The target is a glutaredoxin from Bacillota.

Target sequence: MKGDVFMQIKIIGSHQCPDTLYALHVLAEKGYEVDFVDILGSHAGLKEYLTLRETDALYKDICGTQRLGIPCMILEDGTKTLSLKDCLK

Starting nanobody, numbered sequentially rather than by an antibody scheme: EVQLVESGGGLVQPGRSLTLSCAASGFTISNTMIGWYRQAPGKQRELVAAIFGGITSPADSVKGRFTISRDNAKNSIYLQMNSLRPEDTALYYCARLEQIGRSRFKPYWGQGTQVTVSS

In silico complex, binder last:
Amino acid sequence: MKGDVFMQIKIIGSHQCPDTLYALHVLAEKGYEVDFVDILGSHAGLKEYLTLRETDALYKDICGTQRLGIPCMILEDGTKTLSLKDCLK
Amino acid sequence: EVQLVESGGGLVQPGRSLTLSCAASGFTISNTMIGWYRQAPGKQRELVAAIFGGITSPADSVKGRFTISRDNAKNSIYLQMNSLRPEDTALYYCARLEQIGRSRFKPYWGQGTQVTVSS
Repeated sequence: MKGDVFMQIKIIGSHQCPDTLYALHVLAEKGYEVDFVDILGSHAGLKEYLTLRETDALYKDICGTQRLGIPCMILEDGTKTLSLKDCLK
Repeated sequence: EVQLVESGGGLVQPGRSLTLSCAASGFTISNTMIGWYRQAPGKQRELVAAIFGGITSPADSVKGRFTISRDNAKNSIYLQMNSLRPEDTALYYCARLEQIGRSRFKPYWGQGTQVTVSS
């Protein structure tokens, strides 16, 4: 059997977000090397998130609302998604 | 040396309750991302519930039945399992997400404790 694909994944989210905690655990268990950007942990993390929220089509329906749209998962090939299932094989 | 030691598993009848414990040593569980996982025979390991600070995140399959909690004074994490079903039969592990490098995480596993739910 081909083994699991071991790829890096970036997660933009927050330690205060239950969905972020869930995604971190699930993706780490599946063998992804998880790069976690905590939007409440640093100005750099917050700025990265705000740039994405203001410029990326992924956030078209979220901008102007009080929804944060986290976690955001960014795959090594540049694919961005707000759905954890899109990252699972 | 970092260690996670699970205990509290056993054979129980459907509908009953069981409490699992995970004793941590070599690190302080406060401010760590830690969770309970399970693996049934022939199945992939799955997350059961995660905890960080005051935030918990149970899997949909156990929401309302299982509760993860933490006792910082005892450096321990717990899983209260209520209304147990045969499909909850599995080897249960605790794991912390260990930071590697700047912002990367990998799980660090305990040895597991067996839970068997059977008539």

Every structure and binding effect described here is a computed prediction, and nothing has been measured.

## Step 1: A95G and P107L

Q: In the binder's CDR3, A95 grazes target H25 and P107 rests against target A28. What do A95G and P107L do?

A: Together they are predicted to boost binding, and this design becomes the incumbent, the best so far and the base for further mutations. L107 meets target E29, while G95 stays marginal. Hydrogen bonds from binder Y37 to the target's H25 backbone and from binder Q44 to target K30 disappear. Leucine's longer reach may outweigh those losses, though neither mutation is isolated here.

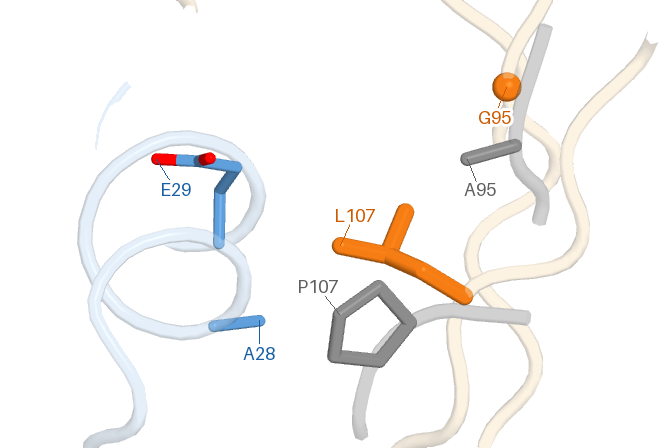
P107L and A95G near target A28 and E29, with old side chains gray, new ones orange and target residues blue. These views use one predicted model apiece and draw its polar contacts as dashes; the discussion ignores those that don't recur across predictions.

## Step 2: T56Q and F105K

Q: T56 in CDR2 skims target P18, and F105 in CDR3 lies against target V34 and F36. How do T56Q and F105K fare?

A: The pair is predicted to diminish binding sharply, so the incumbent stays. K105 keeps both neighbors and forms a backbone hydrogen bond with V34, and binder R104 gains a salt bridge to target E33. Placing a charge against hydrophobic residues may cost more than these bonds return.

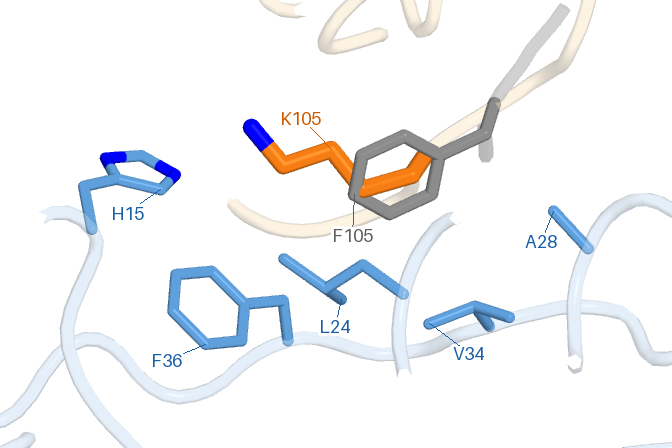
F105K with target L24, V34 and F36.

## Step 3: T56I, L97Y and Q99L

Q: CDR3's L97 sits against target L24, H25 and A28, while binder T56 and Q99 brush target P18 and F36, respectively. What follows from T56I, L97Y and Q99L?

A: Predicted binding is greatly diminished, and all three are dropped. The binder cannot be placed reliably, so there are no new contacts to interpret. Tyrosine may be too bulky for leucine's place against the helix.

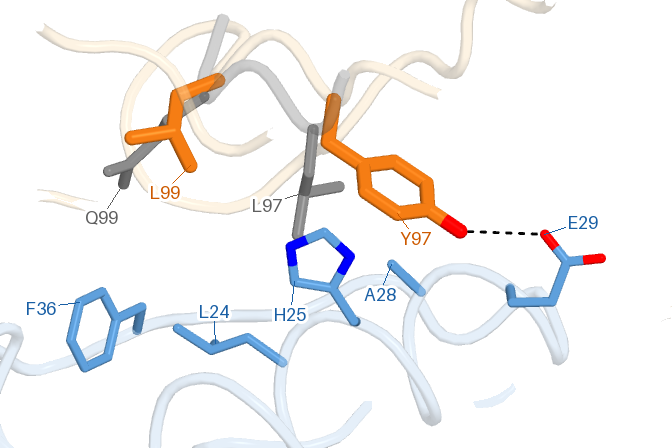
L97Y and Q99L with target L24, H25, A28 and F36.

## Step 4: I34D, T56Q and S103G

Q: CDR3's S103 hydrogen-bonds to target D35, while CDR1's I34 and CDR2's T56 only graze target H25 and P18. What about I34D, T56Q and S103G?

A: This set is predicted to diminish binding severely and is discarded. G103 trades the D35 contact for a backbone bond with target F36, and binder F105 leaves target V34. Position 34 usually faces a nanobody's core, so aspartate there may disturb the fold.

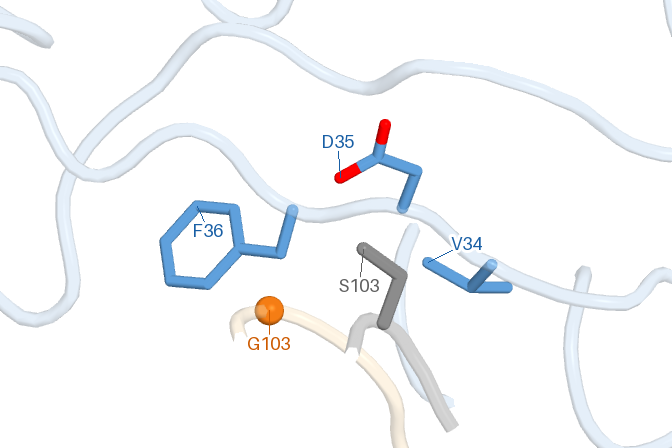
S103G beside target V34, D35 and F36.

## Step 5: M33F

Q: M33 in CDR1 touches target H15 and L21. What does M33F do on its own?

A: It is predicted to boost binding, giving a new incumbent. F33 keeps both contacts and adds target L24 and F36, although some packing elsewhere lapses. The broad, rigid ring probably fills the hydrophobic patch between the target's helix and strand better than methionine does.

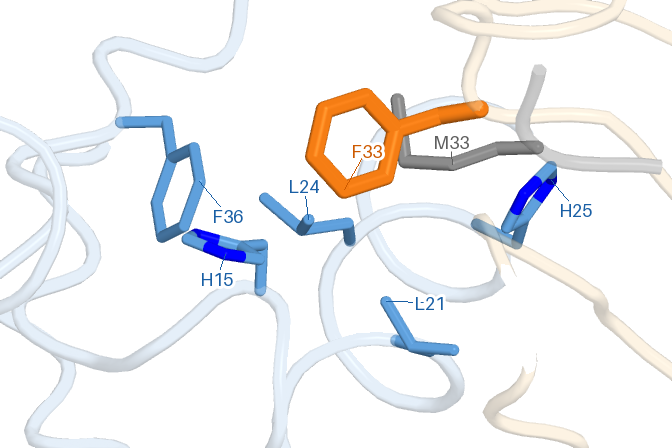
M33F among target H15, L21, L24 and F36.

## Step 6: L97S, S103R and L107I

Q: Within CDR3, L97 contacts target L24 and H25, S103 bonds to target D35 and F36, and L107 meets target A28 and E29. What happens with L97S, S103R and L107I?

A: The incumbent stands, as the trio is predicted to diminish binding greatly. No dependable binding arrangement emerges. Replacing a hydrophobic leucine with small, polar serine is one plausible cause, though the arginine could also contribute.

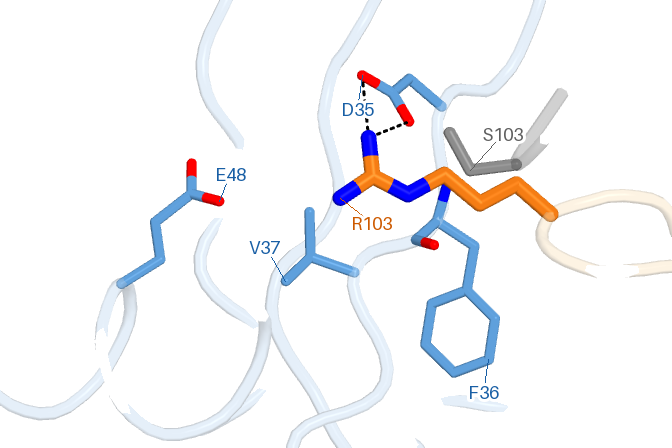
S103R with target D35, F36, V37 and E48.

## Step 7: F33V, I55T and K106F

Q: Binder F33 covers target H15, L21, L24 and F36; CDR2's I55 meets target Q16, P18 and L21; CDR3's K106 skims target F6 and E33. Where do F33V, I55T and K106F lead?

A: They are predicted to diminish binding steeply and are left behind. T55 keeps the same partners and F106 finds no lasting one, while V33 reaches only target H15 and H25. Uncovering the hydrophobic patch is a likely contributor.

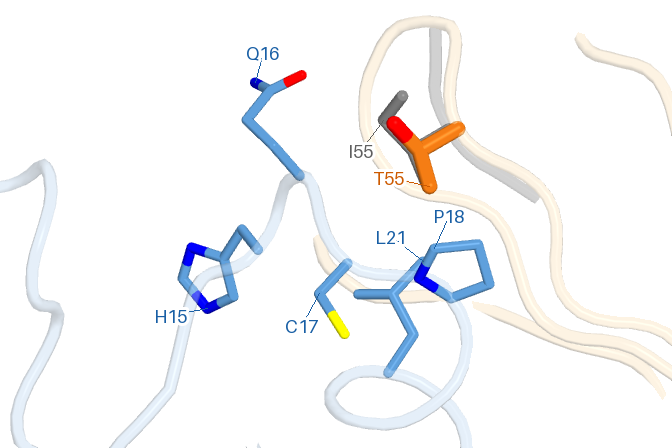
I55T near target Q16, P18 and L21.

## Step 8: T32A, P58Y and I100L

Q: CDR1's T32 has no regular target partner, and CDR2's P58 and CDR3's I100 only brush target Y22 and E33. What comes of T32A, P58Y and I100L?

A: Predicted binding is about the same, and the incumbent remains. Y58 still only brushes Y22, while A32 and L100 make no persistent contact. These positions seem peripheral.

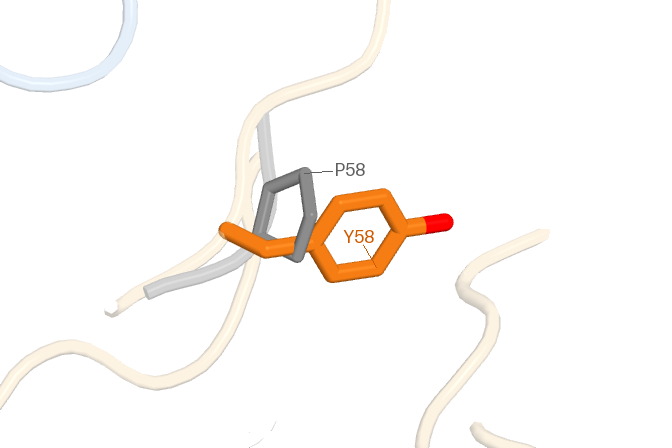
P58Y, with no target residue near enough to draw.

## Step 9: S57A

Q: CDR2's S57 leans on target P18 and hydrogen-bonds to its backbone. What is the effect of S57A?

A: Binding is predicted to hold level, and the mutation is not adopted here. Alanine gives up the hydrogen bond but still touches P18. That bond apparently adds little, perhaps because water can satisfy the same groups.

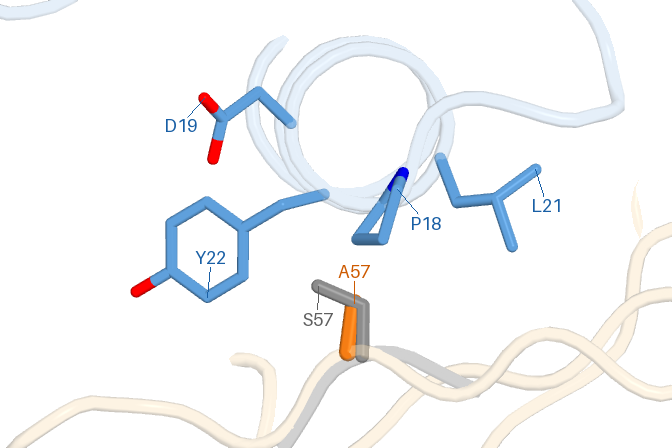
S57A beside target P18 and Y22.

## Step 10: S103V, F105I and L107I

Q: Binder S103 and F105 line the target strand from V34 to F36, and binder L107 meets target A28 and E29. How do S103V, F105I and L107I compare?

A: They leave predicted binding essentially unchanged and are not kept. V103 touches target D35, I105 touches target V34, and I107 retains leucine's partners. Nonpolar packing may offset the hydrogen bonds lost along the strand.

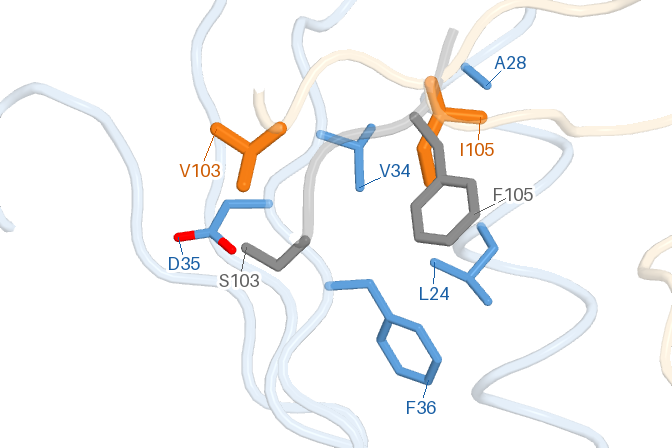
F105I and S103V along target V34, D35 and F36.

## Step 11: I55V, S57A and P58Y

Q: In CDR2, I55 contacts target Q16, P18 and L21, S57 bonds to target P18, and P58 grazes target Y22. What do I55V, S57A and P58Y do together?

A: The combination is predicted to boost binding and becomes the incumbent. V55 keeps its partners, A57 rests against both P18 and Y22, and Y58 stays marginal. Smaller side chains at 55 and 57 may let the loop settle more snugly. S57A alone changes little, as does the earlier set containing P58Y, so the gain could come from I55V or from the mutations acting jointly.

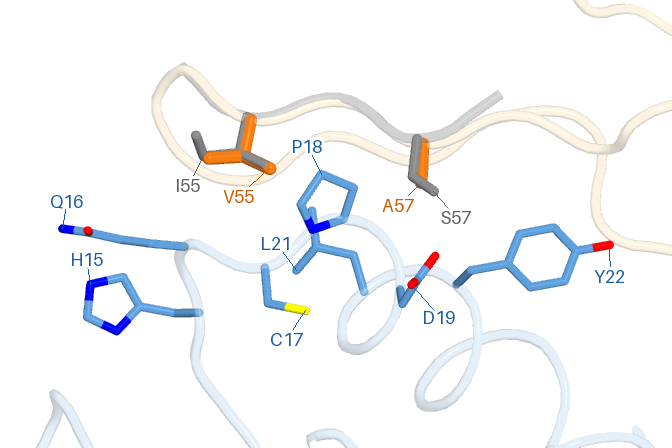
I55V and S57A with target Q16, P18, L21 and Y22.

## Step 12: F33Y and S103L

Q: Binder F33 spans target H15, L21, L24 and F36, while binder S103 bonds to target D35 and F36. What about F33Y and S103L?

A: These are predicted to diminish binding, so neither is retained. Y33 holds only L21 and L24, and L103 skims the strand without hydrogen bonds. The added hydroxyl may fit the patch poorly, but its effect cannot be separated from the looser strand contact.

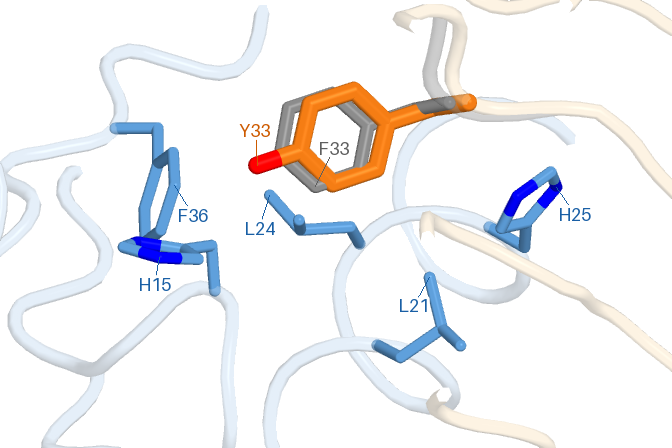
F33Y among target H15, L21, L24 and F36.

## Step 13: F52R, L97V and L107P

Q: CDR2's F52 lies against target H15 and L21; in CDR3, L97 meets target L24 and H25, and L107 meets target A28 and E29. How do F52R, L97V and L107P fare?

A: Predicted binding diminishes, leaving the incumbent in place. V97 keeps its partners and adds A28, but R52 and P107 make only glancing contact. Lost packing at either position could account for the decline.

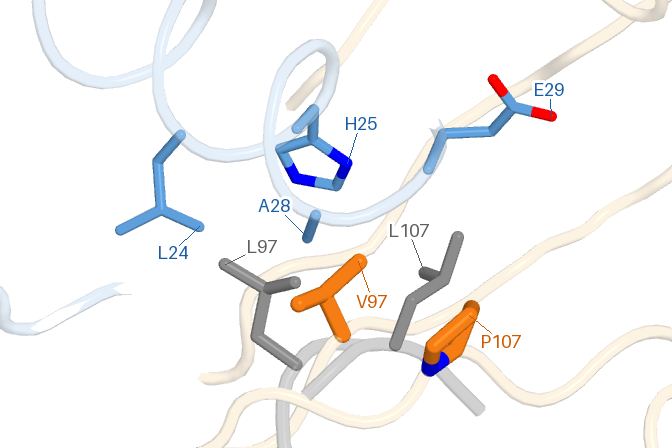
L97V and L107P with target L24, H25, A28 and E29.

## Step 14: R102G

Q: R102 in CDR3 makes no sustained contact with the target. What does R102G do?

A: No real change in binding is predicted, and the incumbent keeps its arginine. Glycine finds no partner either, suggesting that this side chain lies outside the interface.

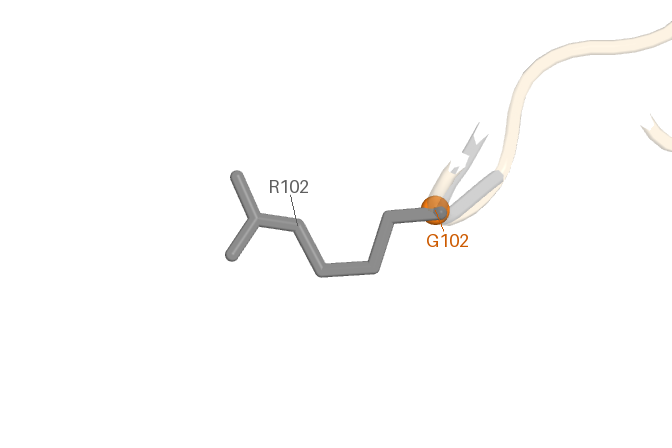
R102G, with no target residue close enough to show.

## Step 15: F33L, I51N and F52W

Q: Binder F33 and F52 share target H15 and L21, F33 also reaches target L24 and F36, and CDR2's I51 grazes L21. What follows from F33L, I51N and F52W?

A: They are predicted to diminish binding heavily and are set aside. W52 extends to F36, but L33 touches only target H25, and binder S103 loses its bonds to target D35 and F36. The larger ring at 52 may not replace the one lost at 33, and polar N51 may unsettle CDR2.

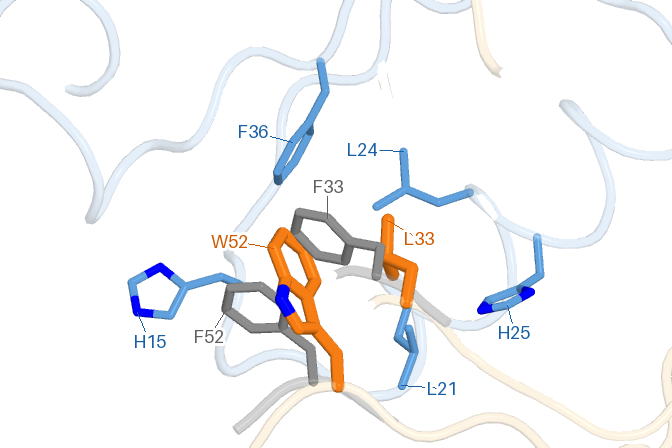
F33L and F52W with target H15, L21, H25 and F36.

## Step 16: G35R, F105L and L107A

Q: CDR1's G35 brushes target H25, binder F105 engages target V34 and F36, and binder L107 meets target A28 and E29. What results from G35R, F105L and L107A?

A: Binding is predicted to diminish drastically, so the incumbent holds. R35 hydrogen-bonds to H25, while binder Y37 loses its hold on that histidine. L105 stays on the strand, but A107 loses contact. Arginine may displace Y37, and alanine is probably too short to reach the helix.

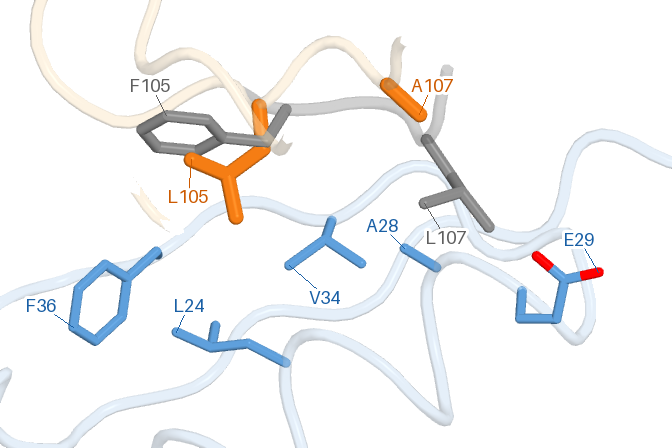
F105L and L107A with target A28, E29, V34 and F36.

## Step 17: R104Y

Q: CDR3's R104 lies against target E33 and D35, forming a salt bridge with E33. What happens with R104Y?

A: Predicted binding stays roughly even, and the mutation is not carried forward. Y104 contacts target F36 and makes a backbone bond with target V34, while binder S103 loses its hydrogen bonds. One way of holding the strand seems to substitute for another.

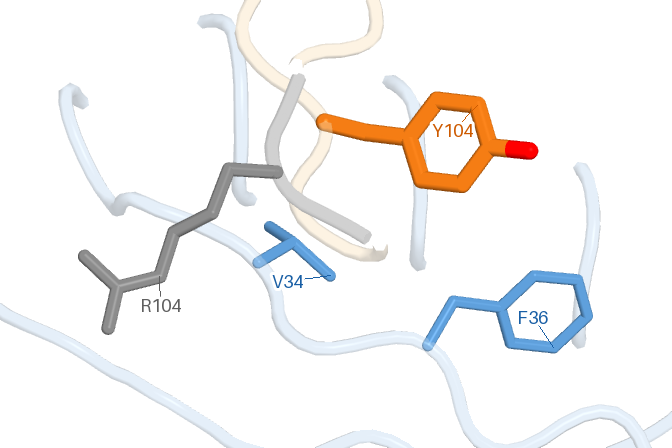
R104Y near target V34 and F36, with the old binder laid onto the new pose.

## Step 18: L107T

Q: Binder L107 rests on target A28 and E29. How does L107T compare?

A: Threonine is predicted to diminish binding, so leucine stays. T107 has no stable partner, and binder S103 loses its bonds to target D35 and F36. A larger hydrophobic side chain probably anchors this end of CDR3, consistent with isoleucine being tolerated in step 10.

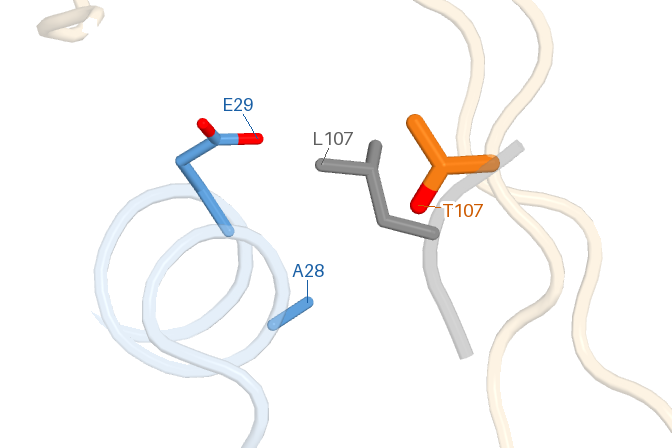
L107T beside target A28 and E29.

## Step 19: G35L

Q: G35 in CDR1 makes only faint contact with target H25. What does G35L do?

A: This single mutation is predicted to diminish binding greatly and is rejected. The model settles on no trustworthy complex, so the reason is uncertain. Together with the arginine in step 16, it suggests there is no room for a large side chain beside H25.

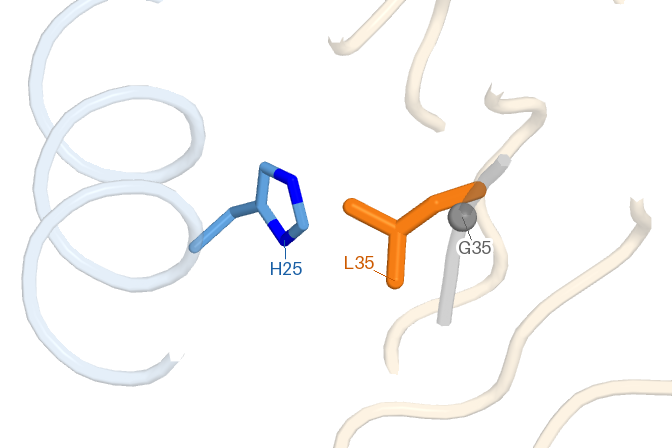
G35L next to target H25.

## The overall best

The design from step 11 finishes on top. It carries M33F, I55V, S57A, P58Y, A95G and P107L, which together are predicted to boost binding greatly over the start, with a confidently modelled interface.

Final sequence: EVQLVESGGGLVQPGRSLTLSCAASGFTISNTFIGWYRQAPGKQRELVAAIFGGVTAYADSVKGRFTISRDNAKNSIYLQMNSLRPEDTALYYCGRLEQIGRSRFKLYWGQGTQVTVSS

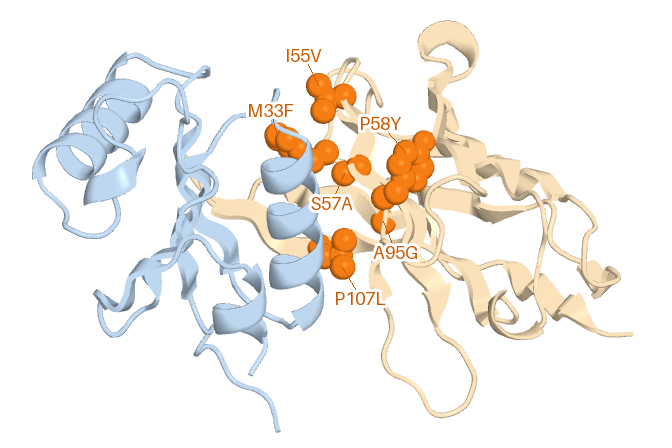
The final complex, with the target pale blue, the binder pale orange and side chains that differ from the start as orange spheres.

## What this target wants

The predictions favor hydrophobic cover along the target helix from P18 to E29. The clearest evidence is for phenylalanine at binder position 33, spanning target H15, L21, L24 and F36, and leucine at binder position 107, against target A28 and E29, where isoleucine also appears acceptable. Binder F52 and L97 extend that cover, and compact V55 and A57 suit the surface around target P18, though the support for these comes from combined mutations.

The binder's framework contributes too: Y37 hydrogen-bonds to target H25, R45 forms a salt bridge with target E29, and L47 lies against target Y22, H25 and V26. Binder positions 103 to 105 follow the target strand from E33 to F36, where hydrogen bonds and nonpolar packing seem partly interchangeable.

The predictions argue most directly against bulk at binder position 35 and a short polar residue at 107. More tentatively, they disfavor shrinking binder F33, putting serine or tyrosine at 97, and introducing charge at 34, 52 or 105.